The target was a Sel1 repeat family protein from Bacteria, possibly one domain of it: MPHNLAALFYSPDGIAPDQGLWITTMTQASIAGSARASFILAEHYHKTDPIQAAEFLEKAKEQNYEKFDHRFYQEIVALRERMGG
The starting binder was an antibody Fv, heavy chain (HC) and light chain (LC), each numbered sequentially along its own chain: VH: QVQLQESGPGLVKPSETLSLTCTVSGGEMGRYSYRWGWIRQPPGKGLEWIGSIGSYGITSYNPSLKSRVTISVDTSKNQFSLKMNSMTAADTAVYYCARFFLLFDLFNPKTEMLFIDYWGQGTLVTVSS VL: QSALTQPPSVSGAPGQRVAISCTGSSANIGAGYFIHWYQQLPRTAPKLLIYGNSNRASGVPDRFSGSQSGTSASLVITGLQPEDEADYFCQSYDGSDDVVVFGTGTKVTVL

Predicted complex (target, then binder):
């Protein structure tokens, strides 16, 4: 399972945490169109940088339009509500 | 080092509702990659998944149990719960709470793995008069 | 949602190799679903051994290995030890129906 699963391997809760590599990998995936990467970055920043988190959450919503995933959209809505709207 | 602990009654009368709580310590619950679920094991038998709930409240249930099961999460209390209605002797089992970890392809959401990385110690629930 | 069948028991002497099959179908393992494995020592909760067919969880000895081919997955224990006497379960996840399925379980006996 090449680099997509390996990227989650470096998450703060992963087997070998490396936050710098994890953030870099998620950011590159977000730029490349990954809605899930954008959502994960929104989640990561939602308490420490709410403005950046809101931007990433809107990006996740936009990136979910073409191959719409209804369950994922509900998670986007739920995170927005956790952030206060 | 995440720890999960089941709590609730060990004895339930037939037709009553089982209510169990799992308390999560040593870690945060509110992550997209986590799901929180329940598994049961009748004495001397195999494992049966009951259901799970994502950190944002989206549930999934074993189709054979769905009509009598409700799972909920309260991330502010570091807890999630199981309610199972209409208990019978066949529901006597050890009930485990668990953390499921979701791994996925960042560009192909249909390529997913969901596995349990932490189990509670289990609690025996006996359904008897 | 498809069943995963395991042999009820396998046995081996210390130092031997045992293999546990997890037999599915073209609808699950054959469609690319991953298999995860758990060890349950007597009177304890299960613990993760292998995820994603072949990845060992932290702290799991390299004498445990997993593989997948066709419609089956396999857990292999080499250099069998007395402490490996336990029940072993495979597990799959159907992301489309959002369903978790456990295999029927295999008791490993060390002779």
């Amino acid at each position: 399972m090449p680099h997509n699963l390996a990227a989650l391997f470096y998450s703060p809760d992963g087997i070998a945490p490396d936050q710098g590599l994890w953030i870099t990998t998620m950011t590159q995936a977000s730029i490349a169109g990954s809605a899930r990467a954008s959502f994960i970055l929104a989640e990561h920043y939602h308490k420490t940088d709410p403005i950046q988190a809101a931007e990433f959450l809107e990006k996740a919503k936009e990136q979910n339009y073409e191959k719409f995933d209804h369950r994922f959209y509900q998670e986007i809505v739920a995170l927005r509500e956790r952030m206060g709207g | 080092q995440v720890q999960l602990q089941e709590s609730g009654p060990g004895l339930v009368k037939p037709s009553e509702t089982l209510s169990l709580t799992c308390t999560v310590s040593g870690g945060e619950m509110g992550r997209y990659s986590y799901r929180w679920g329940w598994i049961r094991q009748p004495p001397g038998k195999g494992l049966e998944w009951i259901g799970s709930i994502g950190s944002y409240g989206i549930t999934s249930y074993n189709p054979s149990l769905k009509s009598r099961v409700t799972i909920s999460v309260d991330t502010s209390k570091n807890q999630f719960s199981l309610k199972m209605n209409s208990m019978t002797a066949a529901d006597t089992a050890v009930y485990y709470c668990a953390r499921f970890f979701l791994l996925f392809d960042l560009f192909n959401p249909k390529t997913e793995m969901l596995f349990i990385d932490y189990w509670g110690q289990g609690t025996l629930v006996t359904v008897s008069s | 949602q498809s069943a995963l069948t395991q042999p009820p028991s396998v046995s081996g002497a210390p130092g031997q190799r045992v293999a546990i099959s997890c037999t599915g179908s073209s609808a699950n393992i054959g469609a690319g679903y991953f298999i995860h494995w758990y060890q349950q020592l007597p009177r304890t909760a299960p613990k993760l051994l292998i995820y994603g067919n072949s990845n060992r969880a932290s702290g799991v000895p390299d004498r445990f290995s997993g593989s997948q081919s066709g419609t089956s997955a396999s857990l292999v224990i080499t250099g069998l030890q007395p402490e490996d006497e336990a029940d072993y379960f495979c597990q799959s996840y159907d992301g489309s129906d959002d369903v978790v399925v456990f295999g029927t379980g295999t008791k490993v006996t060390v002779l």
Structures and binding outcomes alike were predicted by a model; nothing here was measured.

Trial 1 made three swaps: HC Tyr34Gln, HC Tyr56Ile and LC Tyr51Asn. The variant's binding to the target was predicted to underperform the running best, which at this point was the starting design. Tyr56, in CDR-H2, had lain against target Phe39, Glu75, Ala78, Leu79 and Arg82 and hydrogen-bonded to Glu43. Ile56 touched only Glu75 and Ala78. In CDR-H1, Gln34 held on to Tyr34's hydrogen bond and contact with target Asp13, while in the LC framework Asn51 lost Tyr51's contact with Ile15. A likely reason is that isoleucine has neither an aromatic ring nor a group that can hydrogen-bond to Glu43, though three swaps came together. The running best stayed as it was.

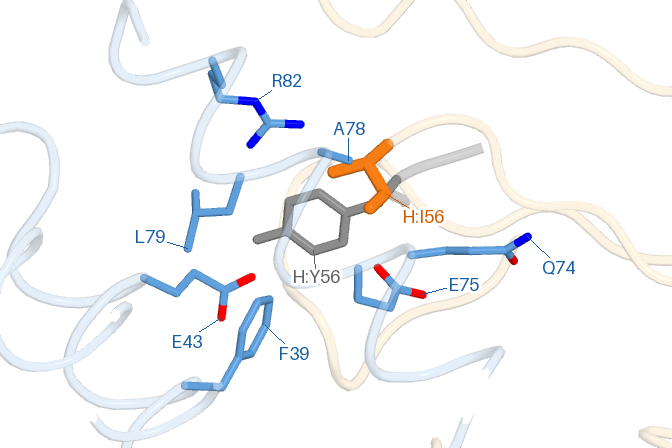
HC Tyr56Ile, with the old side chain in gray, the new one in orange and target residues Phe39, Glu43, Gln74, Glu75, Ala78, Leu79 and Arg82 in blue. These views use one predicted model apiece and draw its polar contacts as dashes; the text goes by what most predictions agree on, which may be fewer bonds.

Trial 2 made two swaps: HC Ser33Gln and HC Asp117Glu. Together they yielded a binder predicted to grip the target more firmly than the running best. Ser33, in CDR-H1, had made no steady contact with the target; Gln33 rested against Leu8. Position 117, in CDR-H3, touched nothing on the target before or after. Elsewhere, HC Pro109 now met Arg36 and LC Phe34 met Pro2, while HC Asp105 lost its contacts with Asn4 and HC Glu112 its salt bridge with Arg36. The longer glutamine side chain probably helped by reaching a surface that serine could not, but the two swaps were not separated. Both were carried forward in the new running best.

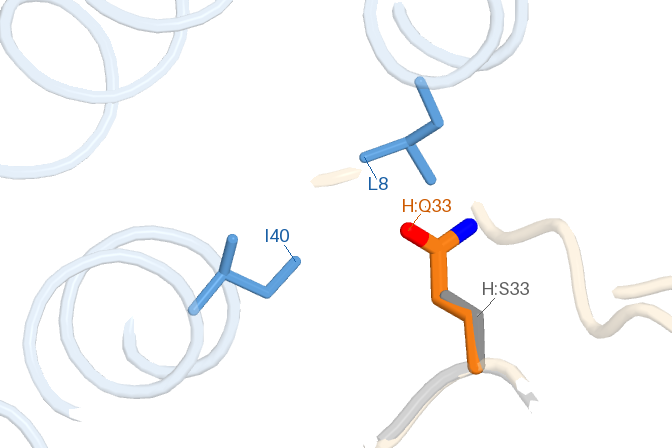
HC Ser33Gln, with target residues Leu8 and Ile40.

Trial 3 changed the binder at HC Tyr34Asp, HC Phe104His and HC Glu117Asp, the last restoring the starting residue. The predicted outcome for binding was a large decline. Tyr34 had hydrogen-bonded to target Asp13; Asp34 instead set a second negative charge near it. Phe104, in CDR-H3, had covered Leu8, Arg36 and Ile40, whereas His104 met only Arg36, through a hydrogen bond and direct contact. Like charges at Asp13 and a smaller, more polar ring at 104 both plausibly hurt. The modelled pose also shifted, so the contacts before and after are only loosely comparable. None of the swaps was carried forward.

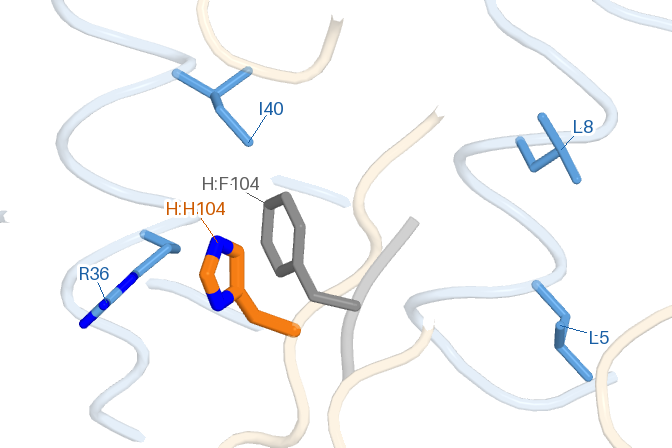
HC Phe104His, with target residues Leu5, Leu8, Arg36 and Ile40.

Trial 4 combined HC Gln33Tyr with HC Glu117Asp. This variant's binding to the target was predicted to underperform the running best. Gln33 had rested against target Leu8; Tyr33 hydrogen-bonded to Ser11 instead. LC Phe34 also lost its contact with Pro2, and position 117 again touched nothing. One aromatic side chain had replaced a flexible polar one and found a new partner, so the contacts alone don't clearly explain the drop. The running best was unchanged.

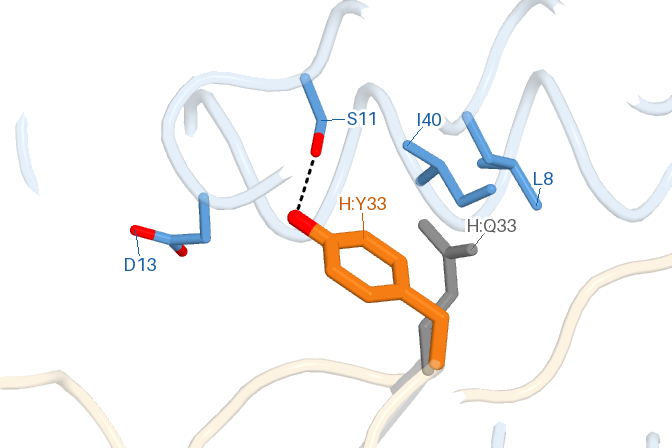
HC Gln33Tyr, with target residues Leu8, Ser11, Asp13 and Ile40.

Trial 5 made three swaps: HC Gly30His, HC Tyr32Gly and HC Phe101Thr. They yielded a binder predicted to grip the target far less firmly than the running best. Tyr32, in CDR-H1, had hydrogen-bonded to Arg36 and lain against Arg36, Phe39, Phe72 and Glu75. Gly32 retained only the backbone hydrogen bond to Glu43. His30, also in CDR-H1, came only loosely near Glu43, His46 and Arg82, and Thr101, in CDR-H3, lost a slight touch on Leu8. Glycine has no side chain to fill the space a tyrosine leaves, which is the likeliest cause, though not an isolated one. The running best stood.

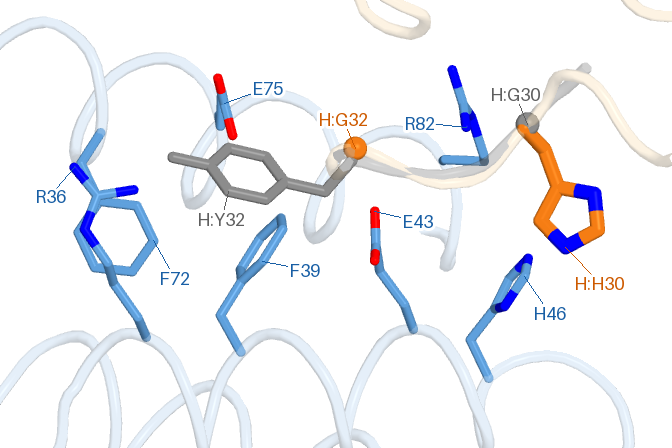
HC Tyr32Gly and HC Gly30His, with target residues Arg36, Phe39, Glu43, His46, Phe72, Glu75 and Arg82.

Trial 6 changed the binder at HC Leu103Phe, HC Phe107Leu and LC Tyr51Phe. The predicted outcome for binding was a decline. In CDR-H3, Phe107 had touched target Ala29, Ala32 and Ser34; Leu107 missed Ala29. Phe103 exchanged Leu103's contact with Phe9 for one with Leu5 while keeping Leu8, and LC Phe51 kept Ile15 but lost Phe9. Asp105 regained a hydrogen bond to Asn4 and Glu112 its salt bridge with Arg36, yet these did not make up the difference. Leucine's smaller, non-aromatic side chain may have covered the alanines less well. The swaps were not carried forward.

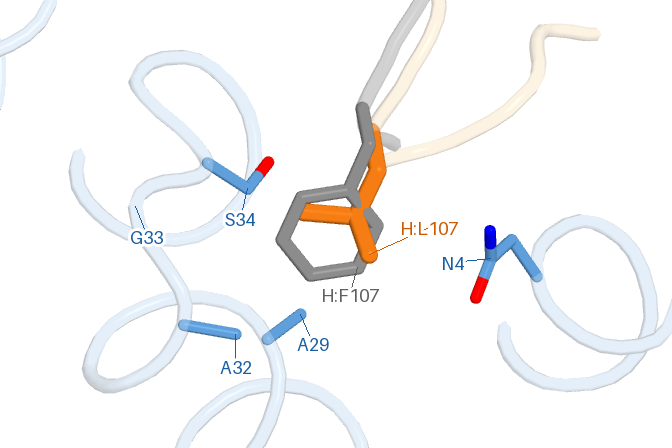
HC Phe107Leu, with target residues Asn4, Ala29, Ala32, Gly33 and Ser34.

Trial 7 combined HC Tyr56Ile, HC Thr111Ile and LC Asp97Ser. This variant's binding to the target was predicted to underperform the running best by a wide margin. Tyr56 had touched Phe39, Ala78, Leu79 and Arg82 and hydrogen-bonded to Glu43; Ile56 met only Glu75 and Ala78, much as in the first trial. In CDR-H3, Ile111 lost Thr111's contact with Pro2, and in CDR-L3, Ser97 lost a faint touch on Arg71. The missing ring and hydrogen bond at 56 again offer a plausible reason, with the other two swaps as possible contributors. The running best remained.

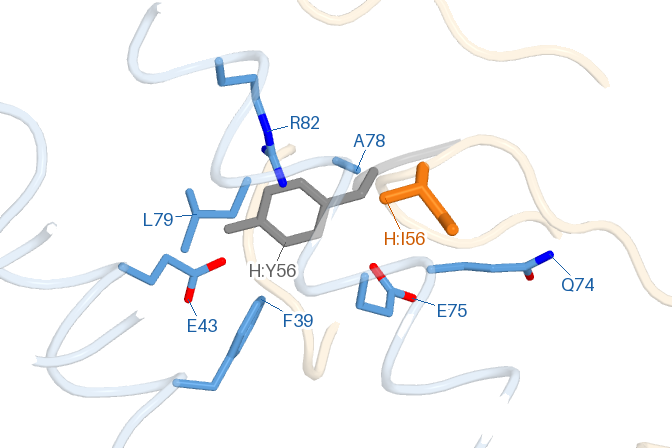
HC Tyr56Ile, with target residues Phe39, Glu43, Gln74, Glu75, Ala78, Leu79 and Arg82.

Trial 8 made two swaps: HC Gly30Ala and HC Phe101His. They yielded a binder predicted to grip the target about as firmly as the running best. Gly30 had only grazed Glu43; Ala30 grazed Glu43 and Arg82. His101 lost Phe101's slight touch on Leu8. Nearby, HC Thr75 gained a hydrogen bond to Arg82, while HC Leu103 lost Phe9. Alanine's small, nonpolar side chain could form neither a hydrogen bond nor a salt bridge with the polar residues there, which fits the flat result. With no gain, the running best was kept.

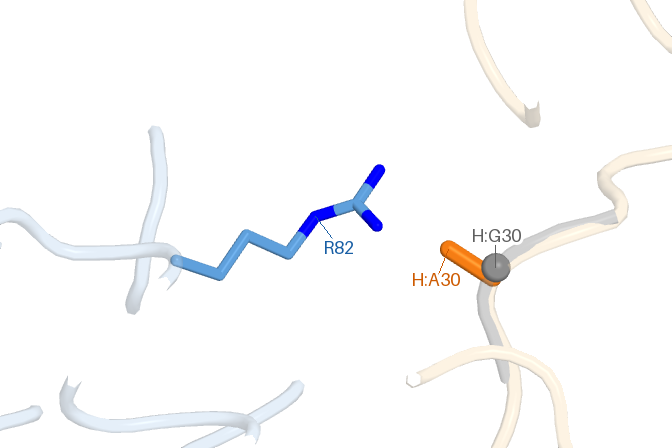
HC Gly30Ala, with target residue Arg82.

Trial 9 changed the binder at HC Arg31Ser and LC Phe34Tyr. The predicted outcome for binding was a decline. Arg31, in CDR-H1, had formed a salt bridge with target Asp13; Ser31 merely brushed Glu43. In CDR-L1, Tyr34 lost Phe34's contact with Pro2. Serine is uncharged and cannot replace the salt bridge, so that loss is a reasonable suspect, though the light-chain swap came with it. Neither was carried forward.

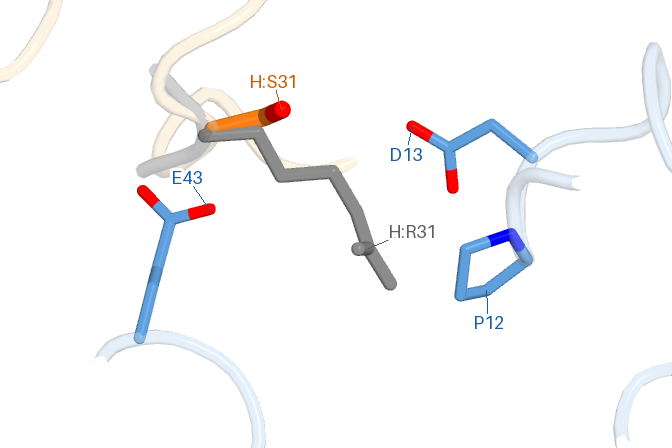
HC Arg31Ser, with target residues Pro12, Asp13 and Glu43.

Trial 10 combined HC Tyr56Arg with LC Phe34Gln. This variant's binding to the target was predicted to underperform the running best by a wide margin. The model could not place the variant reliably, so its new contacts can't be read. What was at stake is known: Tyr56's contacts with Phe39, Ala78, Leu79 and Arg82, its hydrogen bond to Glu43, and LC Phe34's contact with Pro2. Arginine would have put a positive charge near Arg82 and among nonpolar neighbors, a plausible but unconfirmed reason. The running best was unchanged.

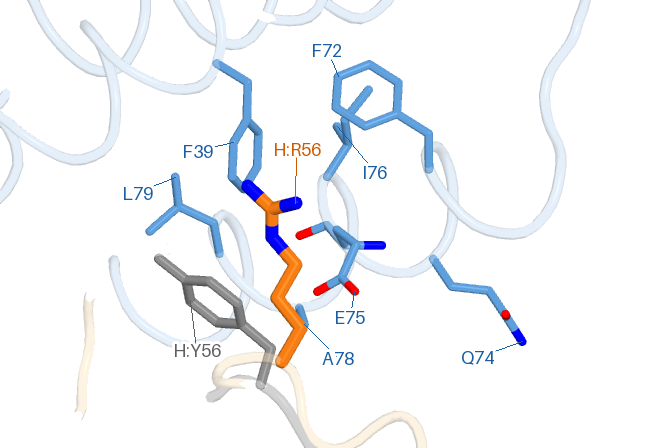
HC Tyr56Arg, the variant laid onto the earlier design's pose, with target residues Phe39, Phe72, Gln74, Glu75, Ile76, Ala78 and Leu79.

Trial 11 made three swaps: HC Tyr34Asn, HC Leu103Val and HC Asp105Glu. They yielded a binder predicted to grip the target about as firmly as the running best. Asn34 lost the hydrogen bond to Asp13 and only grazed it. Val103 kept Leu8 but lost Phe9, and Glu105 moved from Pro2 to Asn4. In partial exchange, HC Arg31 touched Pro12 and Asp13 more fully, and the backbone of HC Gly30 hydrogen-bonded to Arg82. Small losses and gains may simply have balanced. The running best stayed in place.

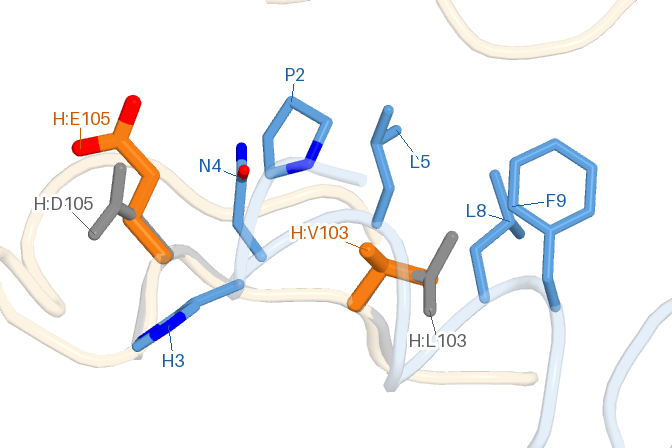
HC Leu103Val and HC Asp105Glu, with target residues Pro2, His3, Asn4, Leu5, Leu8 and Phe9.

Trial 12 changed the binder at HC Arg31Gly and HC Leu106Gln. The predicted outcome for binding was a large decline. Leu106, in CDR-H3, had touched Asn4, Met26 and Ala37, with its backbone hydrogen-bonded to Ser34; Gln106 met only Ala29. Gly31 lost the salt bridge with Asp13. A polar side chain had replaced a greasy one beside Met26 and Ala37, and a charge had gone at 31; either could have contributed. The pose shifted as well, which blurs the comparison. Neither swap was carried forward.

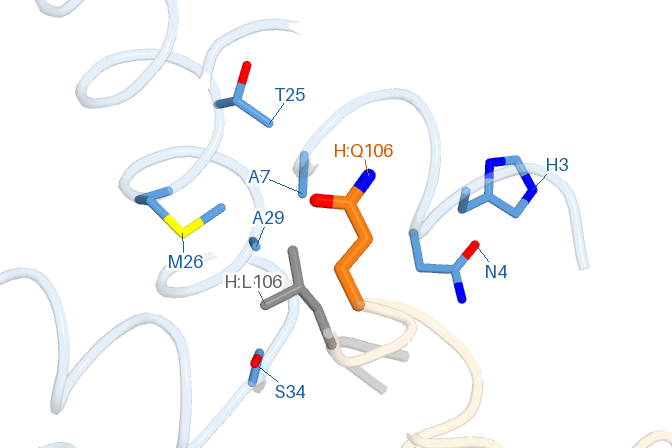
HC Leu106Gln, with target residues His3, Asn4, Ala7, Thr25, Met26, Ala29 and Ser34.

Trial 13 combined HC Tyr56Phe, HC Leu103Met and LC Phe34Ser. This variant's binding to the target was predicted to underperform the running best. Phe56 still touched Phe39, Ala78, Leu79 and Arg82 but no longer hydrogen-bonded to Glu43. Met103 only skimmed Leu8, and LC Ser34 lost Pro2. Phenylalanine keeps tyrosine's ring but not its hydroxyl, so the lost hydrogen bond may have mattered, along with the weaker contacts elsewhere. The running best stood.

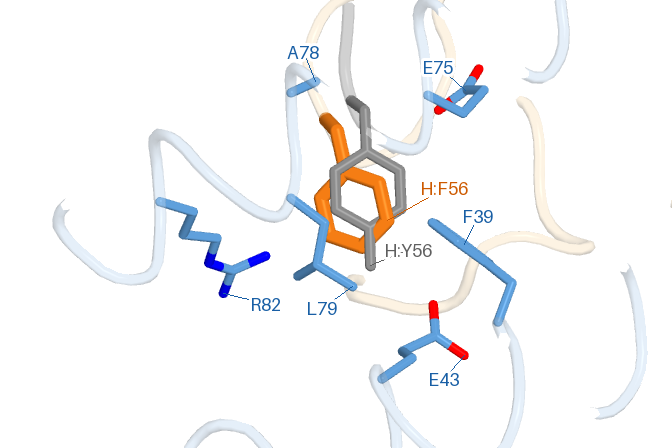
HC Tyr56Phe, with target residues Phe39, Glu43, Glu75, Ala78, Leu79 and Arg82.

Trial 14 made two swaps: HC Phe104Trp and HC Thr111Ser. They yielded a binder predicted to grip the target less firmly than the running best. Trp104 still met Arg36 and Ile40 and gained a backbone hydrogen bond to Asn4, but lost Leu8. Ser111 lost Thr111's contact with Pro2. The backbone hydrogen bonds from HC Ser55 to Arg82 and from HC Leu106 to Ser34 also vanished, although HC Glu112 regained its salt bridge with Arg36. Tryptophan's larger bulk may have disturbed its neighbors. The running best was kept.

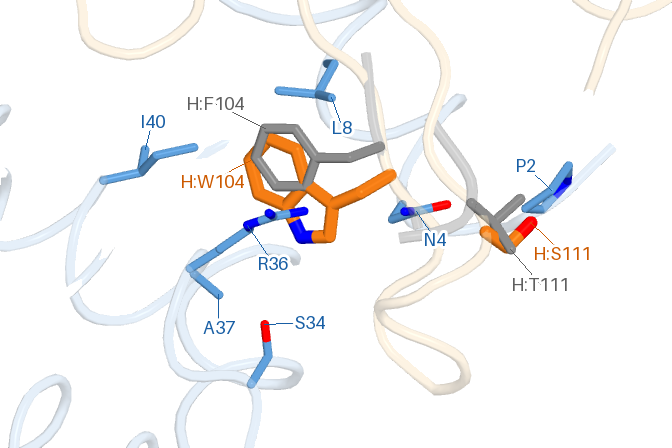
HC Phe104Trp and HC Thr111Ser, with target residues Pro2, Asn4, Leu8, Ser34, Arg36, Ala37 and Ile40.

Trial 15 changed the binder at HC Tyr34Asp, HC Tyr56Phe and LC Asp98Ser. The predicted outcome for binding was a large decline. Asp34 made no steady contact, where Tyr34 had hydrogen-bonded to Asp13. Phe56 lost the hydrogen bond to Glu43, though it still lay against that residue and Phe39, Leu79 and Arg82. In CDR-L3, Ser98 kept a contact and a hydrogen bond with Arg71 but not Asp98's salt bridge. Losing one favorable charge pair while adding a negative charge in the neighborhood of Asp13 is a plausible cause, shared among three swaps. None was carried forward.

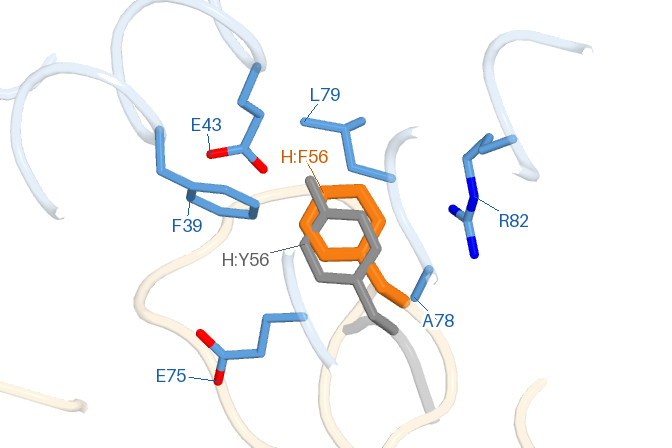
HC Tyr56Phe, with target residues Phe39, Glu43, Glu75, Ala78, Leu79 and Arg82.

Trial 16 combined HC Gly30Glu, HC Thr111Asp and LC Phe34Tyr. This variant's binding to the target was predicted to outperform the running best. Where Gly30 had only grazed Glu43, Glu30 hydrogen-bonded to His46 and formed salt bridges with Lys47 and Arg82. HC Thr75 also gained a hydrogen bond to Arg82. Asp111 and LC Tyr34 both gave up contacts with Pro2, and HC Tyr56 lost its contact with Arg82. A negative side chain facing two positive ones is the likeliest source of the gain, though the swaps were not tested apart. All three were carried forward.

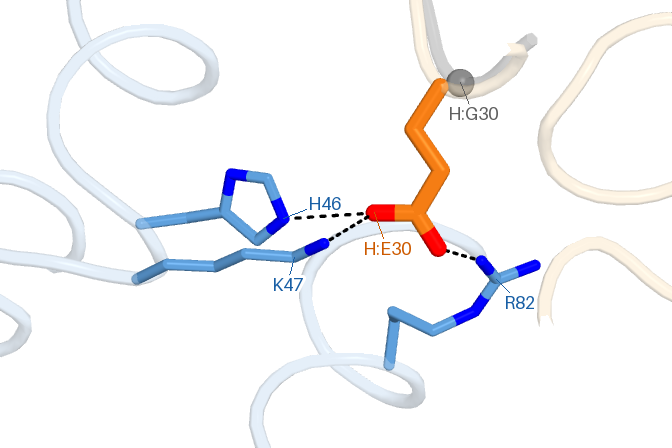
HC Gly30Glu, with target residues His46, Lys47 and Arg82.

That last variant was the overall best, predicted to bind far better than the start. It carried HC Gly30Glu, Ser33Gln, Thr111Asp and Asp117Glu, and LC Phe34Tyr: VH: QVQLQESGPGLVKPSETLSLTCTVSGGEMERYQYRWGWIRQPPGKGLEWIGSIGSYGITSYNPSLKSRVTISVDTSKNQFSLKMNSMTAADTAVYYCARFFLLFDLFNPKDEMLFIEYWGQGTLVTVSS VL: QSALTQPPSVSGAPGQRVAISCTGSSANIGAGYYIHWYQQLPRTAPKLLIYGNSNRASGVPDRFSGSQSGTSASLVITGLQPEDEADYFCQSYDGSDDVVVFGTGTKVTVL

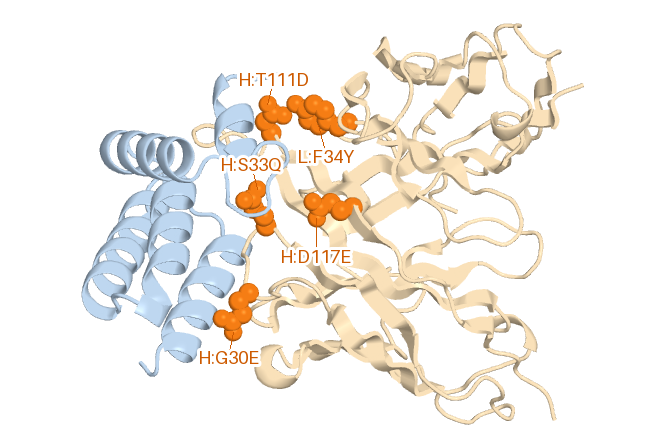
The whole final complex, with the target in pale blue, the binder in pale orange and the side chains that differ from the start as orange spheres.

What, then, did this target want from a binder? The predictions favored a heavy-chain interface with three kinds of side chain.

The first was aromatic. Tyr56 suited the patch around Phe39 and Leu79 while hydrogen-bonding to Glu43; every variant with Ile, Arg or Phe there fell behind. Tyr32 probably belongs in the same class, judging by the one variant that removed it. Phe104, beside Leu8, Arg36 and Ile40, was in the better design each time His or Trp was tried, and Phe107 was favored over Leu in a single mixed trial.

The second was greasy: Leu106, near Met26 and Ala37, where a polar Gln accompanied a large drop.

The third was charged, and matched to its partner. Glu30 suited Lys47 and Arg82, where Ala had made no difference. Arg31 suited Asp13, with Ser and Gly both in weaker variants. LC Asp98 suited Arg71, though its replacement was tried only once, in company.

Position 34 of the heavy chain called for avoiding negative charge near Asp13: both Asp variants fell far behind, while Asn appeared in one that held level. At position 33, Gln looked better than Ser or Tyr, with some doubt, since position 117 changed each time. LC position 34 gave no clear rule, as Tyr appeared in both a weaker and a stronger variant. Most swaps came in groups, so these preferences are best treated as working hypotheses, to be tested one swap at a time.